Designing a minibinder against an ABM domain from Bacillales

The target is an ABM domain-containing protein from Bacillales, and the sequence here may be just one domain of it.

Target sequence: MIIIHAKFYVNPEKREGFLAEVKPLIAESQAEEGNIYYDLYEQSEQKNVFIMVEAWRDSEAVKFHNATSHFTSFAGKAGEFLSAPLEVKLYNAEETNV

The starting binder has 83 residues: SFLDEVDKEIDKMSPNEQFNFFFRLLHRLQESKSEEEKRLLIRILKIFARKSKFYAQFFLNFLEVVGIKDPDGGDINFPYFSQ

In silico complex, binder last:
């Protein structure tokens, strides 16, 4: 399972535009066969700081996602909304029962 | 040359601007119906691939998934991926 954390520092003046553009990205990413979950959260103490929390079945699912038009379209626009560089971390992970 | 000027312009970009430009080129490559435009886009994307292992791996994976061939002889392996 691949876990992705993508952190967005959104320009306050661009908040509404960001949320409008990310909405179809979320819906279409969640419709991909290899997607386990794809959800956007806002940091409770820092308005306009968001994290996309993603889980993918495997690395092939991530490769497919990265080549979709809904991803490349959003990724080509994302910097217009951001006040700092996008931060992305990937983890190879297994769910545990501890 | 034109590609040399593009290379210089990419070096002037911030990391965020480079990220945006790279993905705009990928998205345009998906949408293009012109073989001439596709060849040019691939050559520009190769400039990114020579500068960064991230862009090289992303671009190689992208071409594999979408089934696009490299028009310049099919070798997209750069120093970072020639293993």
């Amino acid at each position: 399972m691949i876990i992705i954390h993508a952190k967005f520092y959104v320009n306050p003046e661009k908040r509404e535009g960001f949320l409008a553009e990310v909405k179809p990205l979320i819906a279409e990413s969640q419709a991909e066969e290899g997607n386990i979950y794809y959800d956007l959260y806002e940091q409770s103490e820092q308005k306009n700081v968001f994290i996309m929390v993603e889980a993918w079945r495997d690395s092939e699912a991530v490769k497919f996602h990265n080549a979709t038009s809904h991803f490349t379209s959003f990724a080509g626009k994302a910097g217009e909304f951001l006040s700092a560089p996008l931060e992305v971390k990937l983890y190879n992970a297994e769910e545990t029962n501890v | 040359s034109f590609l040399d000027e593009v290379d210089k312009e990419i070096d002037k970009m911030s990391p965020n601007e480079q990220f945006n430009f790279f993905f705009r080129l990928l998205h345009r490559l998906q949408e293009s119906k012109s073989e001439e435009e596709k060849r040019l886009l691939i050559r520009i994307l190769k400039i990114f691939a020579r500068k960064s292992k991230f862009y090289a791996q992303f671009f190689l994976n992208f071409l594999e998934v979408v089934g696009i061939k490299d028009p310049d002889g099919g070798d997209i392996n750069f120093p970072y991926f020639s293993q």

The site is a largely helical stretch of the target from Lys63 to Glu80, plus the loop running on to Leu86. The binder faces it with its second and fourth helices. Every structure and outcome here comes from computer prediction, with nothing measured in a lab. Each trial makes its swaps in the binder, on the best design so far, and is compared with that design.

Problem: In trial 1, what does F23Y do?

Solution: The modelled interaction gets much weaker. In the binder's second helix, Phe23 rests against the target's Phe71, Thr72 and Ala75. The tyrosine variant cannot be placed reliably, but its added hydroxyl probably suits this mostly nonpolar patch poorly.

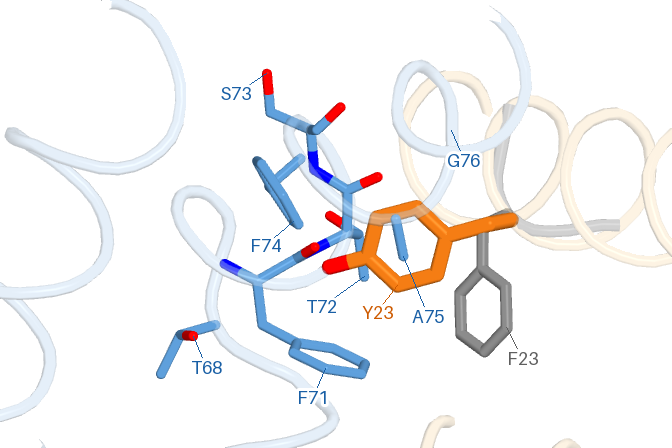
F23Y, overlaid on the earlier pose near the target's Phe71, Thr72 and Ala75, with the old side chain gray, the new one orange and target residues blue. Each close-up shows one of several predicted models, with close polar atoms joined by dashes; only those that persist from model to model count as bonds in the text.

Problem: How do Q30I and N61Y fare together?

Solution: They weaken the modelled interaction sharply, leaving its geometry uncertain. The binder's Gln30 hydrogen-bonds to the target's Thr72 and Ala67 backbone, which an isoleucine side chain cannot do. Tyrosine also adds bulk where the binder's Asn61 meets the target's Lys63. Either swap could be responsible.

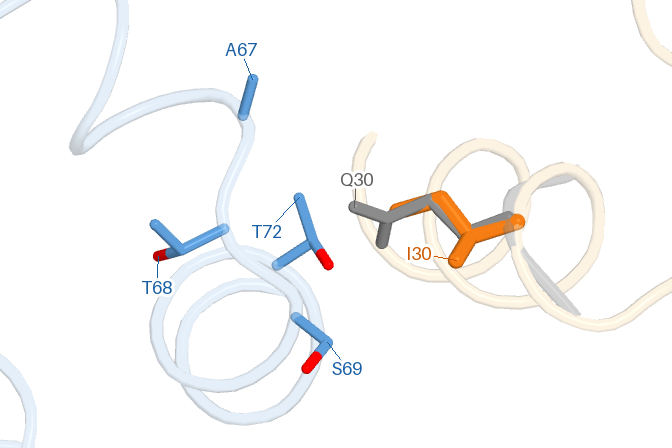
Q30I, overlaid on the earlier pose near the target's Ala67, Ser69 and Thr72.

Problem: What follows from L26W?

Solution: The modelled interaction becomes far weaker. The binder's Leu26 only grazes the target's Thr72, while tryptophan presses against it. New contacts appear, including a salt bridge from binder Glu64 to target Lys63. However, the binder's His27, Gln30 and Val65 lose their packing against the target's Ser73, Thr72 and Phe64, respectively. The large ring may be unsettling its neighbours.

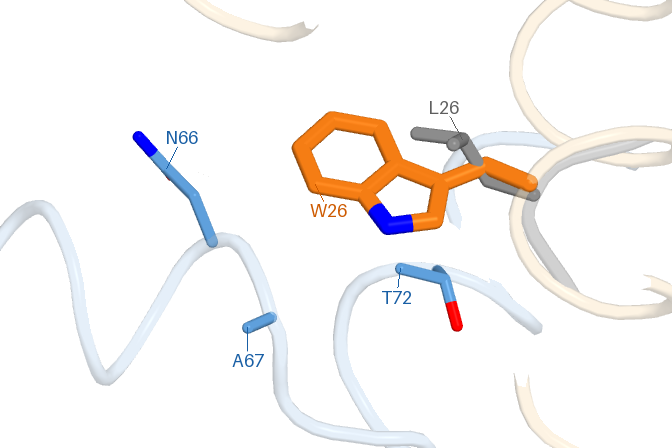
L26W with the target's Asn66, Ala67 and Thr72.

Problem: What happens with F58Y and V66F, both in the fourth helix?

Solution: The modelled interaction is much weaker, with no dependable binding arrangement. The binder's Phe58 lies against the target's Asn66 and Phe71, and its Val66 just brushes the target's Ala67. Both swaps enlarge a side chain, so crowding is plausible, but their effects cannot be separated.

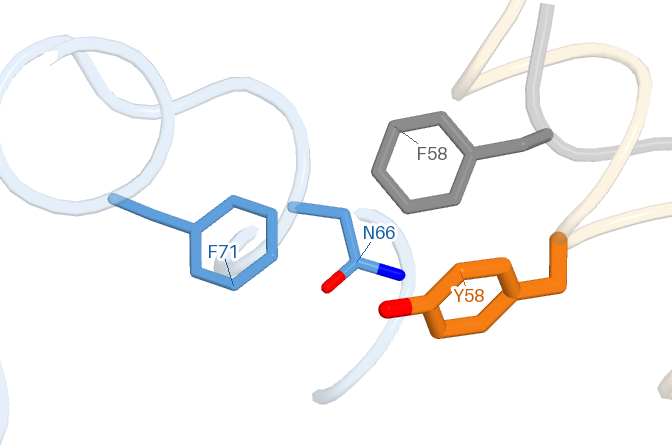
F58Y with the target's Asn66 and Phe71.

Problem: Where do R24S and N61W take the design?

Solution: To a far weaker modelled interaction, with the binder's position unresolved. Its Arg24 hydrogen-bonds to the target's Gly76 backbone and forms a salt bridge with Glu80. Serine has neither that reach nor that charge. Tryptophan meanwhile brings a bulky ring toward the target's Lys63, so the cause is ambiguous.

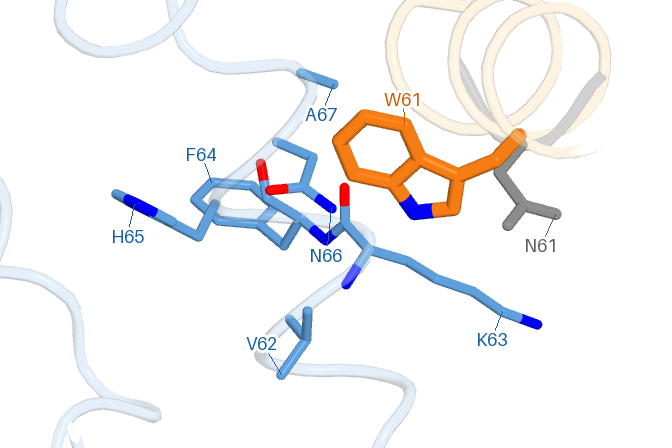
N61W, overlaid on the earlier pose near the target's Lys63, Phe64 and Ala67.

Problem: What is the effect of F23D?

Solution: The modelled interaction weakens greatly, and no trustworthy complex emerges. Aspartate removes the ring that covers the target's Phe71 and Ala75 and offers a charge instead. Together with the tyrosine result, this suggests the patch favors a fully nonpolar partner.

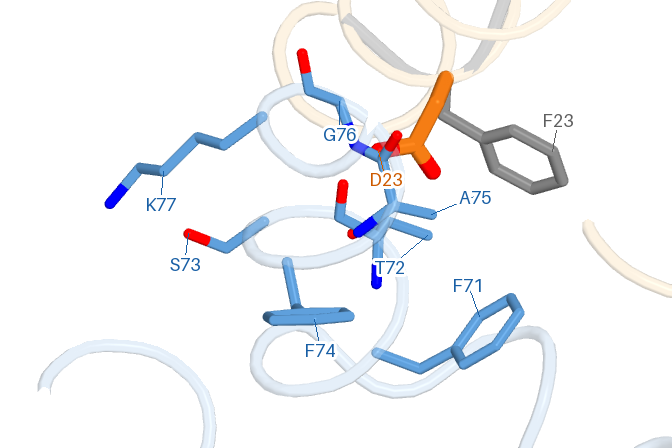
F23D, overlaid on the earlier pose near the target's Phe71, Thr72 and Ala75.

Problem: How does F62L compare?

Solution: Its modelled interaction is much weaker. Leucine still meets the target's Ala67, as the binder's Phe62 does. Binder Asn16 gains contact with target Gly79, but binder Val65 comes away from target Lys63 and Phe64. The aromatic ring may help hold the fourth helix in position.

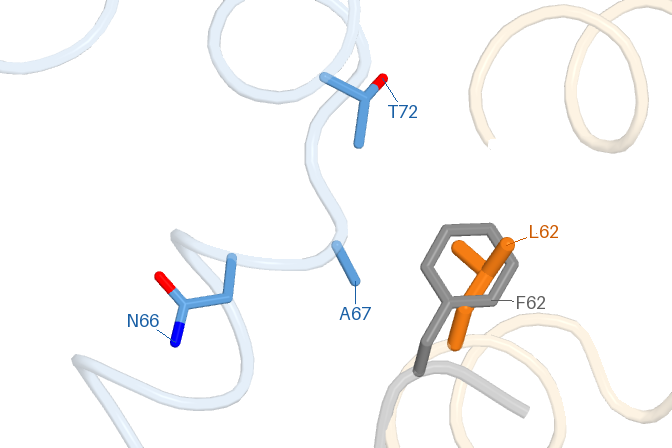
F62L with the target's Asn66, Ala67 and Thr72.

Problem: What comes of Q30R?

Solution: The modelled interaction gets stronger, and the swap is carried forward. Arginine keeps glutamine's hydrogen bond to the target's Ala67 backbone and its contact with Ser69, and adds contact with Thr68. In this model it loses the target's Thr72, as does the binder's Phe23. A longer hydrogen-bond donor may fit this turn better, though the contacts alone do not settle why.

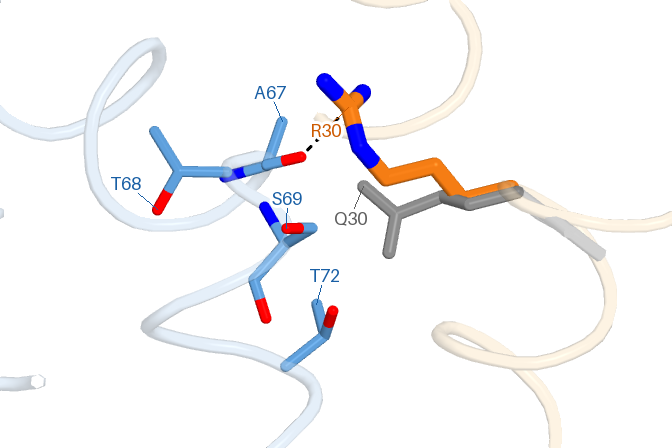
Q30R with the target's Ala67, Thr68, Ser69 and Thr72.

Problem: What does L40Q do in the design carrying Arg30?

Solution: The modelled interaction stays about the same, and Leu40 is retained. This position in the binder's third helix makes no lasting contact with the target as either residue, which probably explains the indifference.

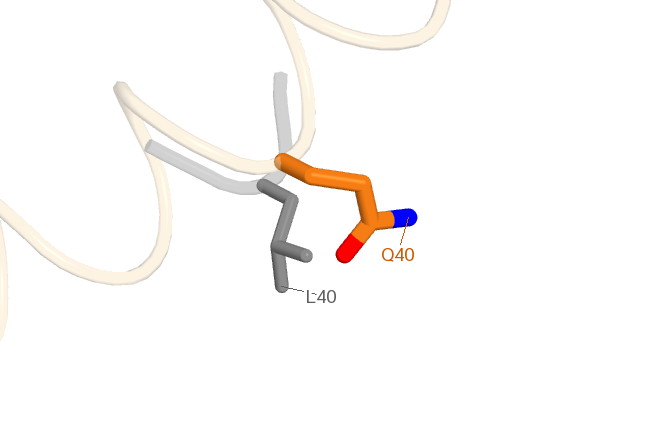
L40Q, with no target residue near enough to draw.

Problem: How does F23Y behave alongside Arg30?

Solution: Again the modelled interaction gets much weaker, and the binder has no reliable placement. Its Phe23 still sits against the target's Phe71 and Ala75 before the swap. Seeing this in both backgrounds supports the inference that a hydroxyl is unwelcome here.

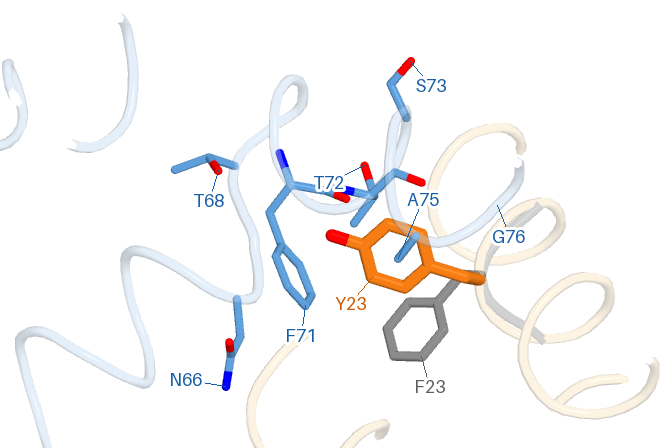
F23Y, overlaid on the earlier pose near the target's Phe71 and Ala75.

Problem: What about N61D?

Solution: It leaves the modelled interaction essentially unchanged and is not kept. Aspartate touches the target's Lys63 just as asparagine does. Although the charges are opposite, no salt bridge appears.

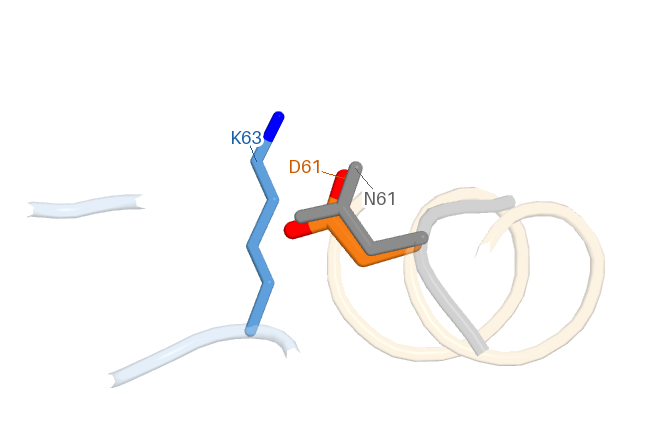
N61D with the target's Lys63.

Problem: What results from pairing R24Y with L26M?

Solution: The modelled interaction gets weaker. The binder's Arg24 lies against the target's Gly76, which tyrosine hardly reaches. Methionine, like Leu26, only skims the target's Thr72. The looser contact at position 24 is a possible cause, but neither swap is tested alone.

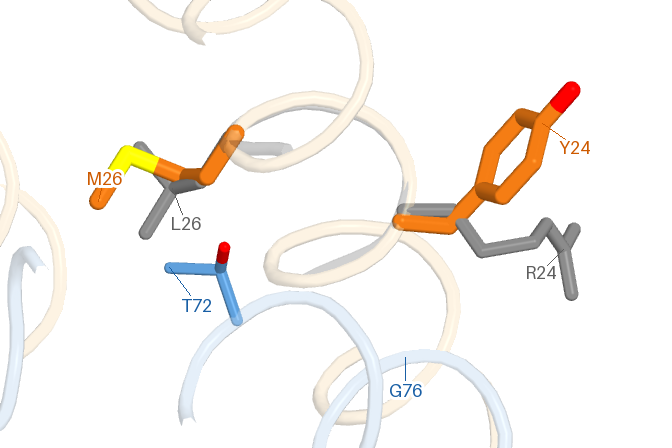
R24Y and L26M with the target's Thr72 and Gly76.

Problem: How does the design respond to N20F?

Solution: The modelled interaction holds roughly steady, so Asn20 stays. That binder residue touches the target's Gly76 and Gly79 and hydrogen-bonds to the Gly79 backbone. Phenylalanine gives up the bond and lies against the target's Ala78 and Gly79, where its broad ring may make up the loss.

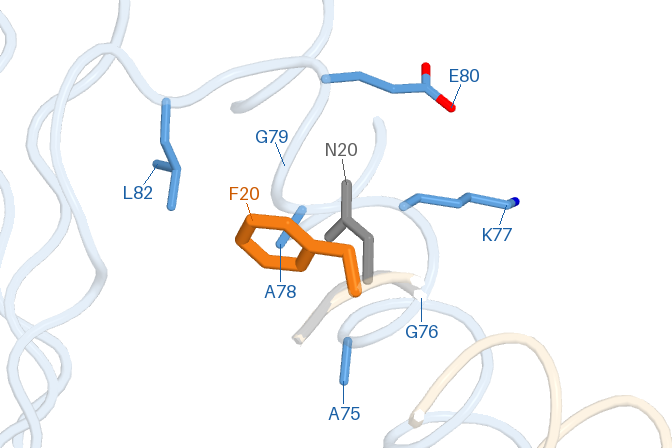
N20F with the target's Gly76, Ala78 and Gly79.

Problem: What does V65W bring?

Solution: A much weaker modelled interaction. The binder's Val65 nestles against the target's Lys63, Phe64 and Ala67. Tryptophan keeps the first two and reaches Glu60, but loses Ala67. It is probably too large to sit as snugly.

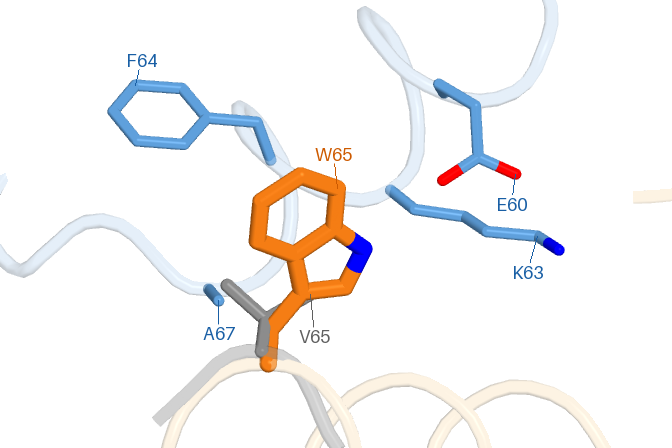
V65W with the target's Glu60, Lys63, Phe64 and Ala67.

Problem: What happens when N20Q and F58Q are combined?

Solution: The modelled interaction grows stronger, and both swaps are carried forward. The binder's Gln20 keeps asparagine's contacts, also touches the target's Lys77, and adds a hydrogen bond to the Glu80 backbone. Binder Gln58 trades packing against target Asn66 and Phe71 for a hydrogen bond to Asn66. Elsewhere, binder Asn16 gains target Leu82, while binder Arg24 stops packing against target Gly76. Both amides find polar partners, but neither can be credited alone.

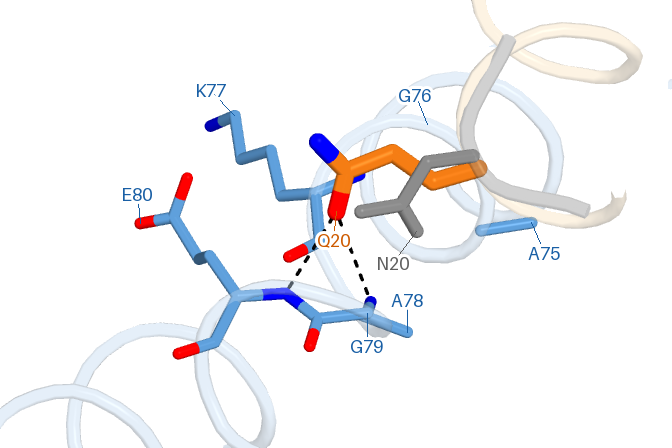
N20Q with the target's Gly76, Lys77, Gly79 and Glu80.

Problem: From there, what does Q20L do?

Solution: The modelled interaction weakens steeply. Leucine cannot make glutamine's backbone hydrogen bonds and only brushes the target's Ala75, Gly76 and Gly79. Binder Asn16 also loses target Leu82 and its bond to the Ala84 backbone, and binder Val65 loses target Lys63. Since phenylalanine was tolerated in the earlier background, leucine may suffer from offering neither hydrogen bonds nor broad packing.

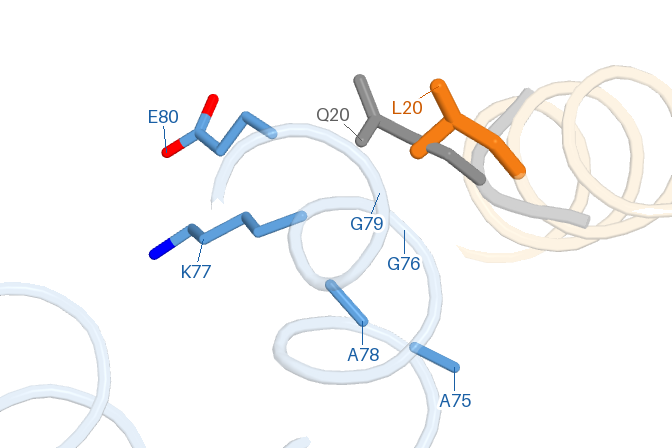
Q20L with the target's Ala75, Gly76 and Gly79.

The best design overall carries N20Q, Q30R and F58Q. Its modelled interaction is far stronger than that of the starting design, and its interface is predicted with confidence.

Final sequence: SFLDEVDKEIDKMSPNEQFQFFFRLLHRLRESKSEEEKRLLIRILKIFARKSKFYAQQFLNFLEVVGIKDPDGGDINFPYFSQ

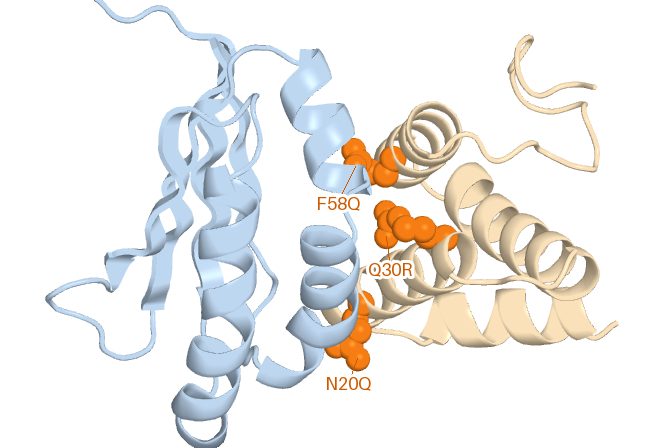
The whole final complex, with the target pale blue, the binder pale orange and the side chains changed by N20Q, Q30R and F58Q as orange spheres.

The predictions favor a nonpolar core with hydrogen bonds around it. On the binder's second helix, the target's Phe71 and Ala75 want phenylalanine at position 23. Position 30 favors arginine, which bonds to the target's Ala67 backbone and, in the final model, Thr72. Glutamine at 20 reaches the target's Gly79 and Glu80 backbone and is favored together with glutamine at 58, which bonds to target Asn66.

On the fourth helix, the predictions favor Phe62 and a compact Val65 against the target's Ala67, with asparagine or aspartate at 61 beside target Lys63. The binder's Asn16, Phe19, Arg24 and His27 also contact the target, though none is swapped alone.

The predictions argue against tyrosine or aspartate at binder position 23, leucine at 20 or 62, and tryptophan at 26 or 65. Large rings at 61 and replacements for Arg24 are suspect too, but are seen only in paired swaps.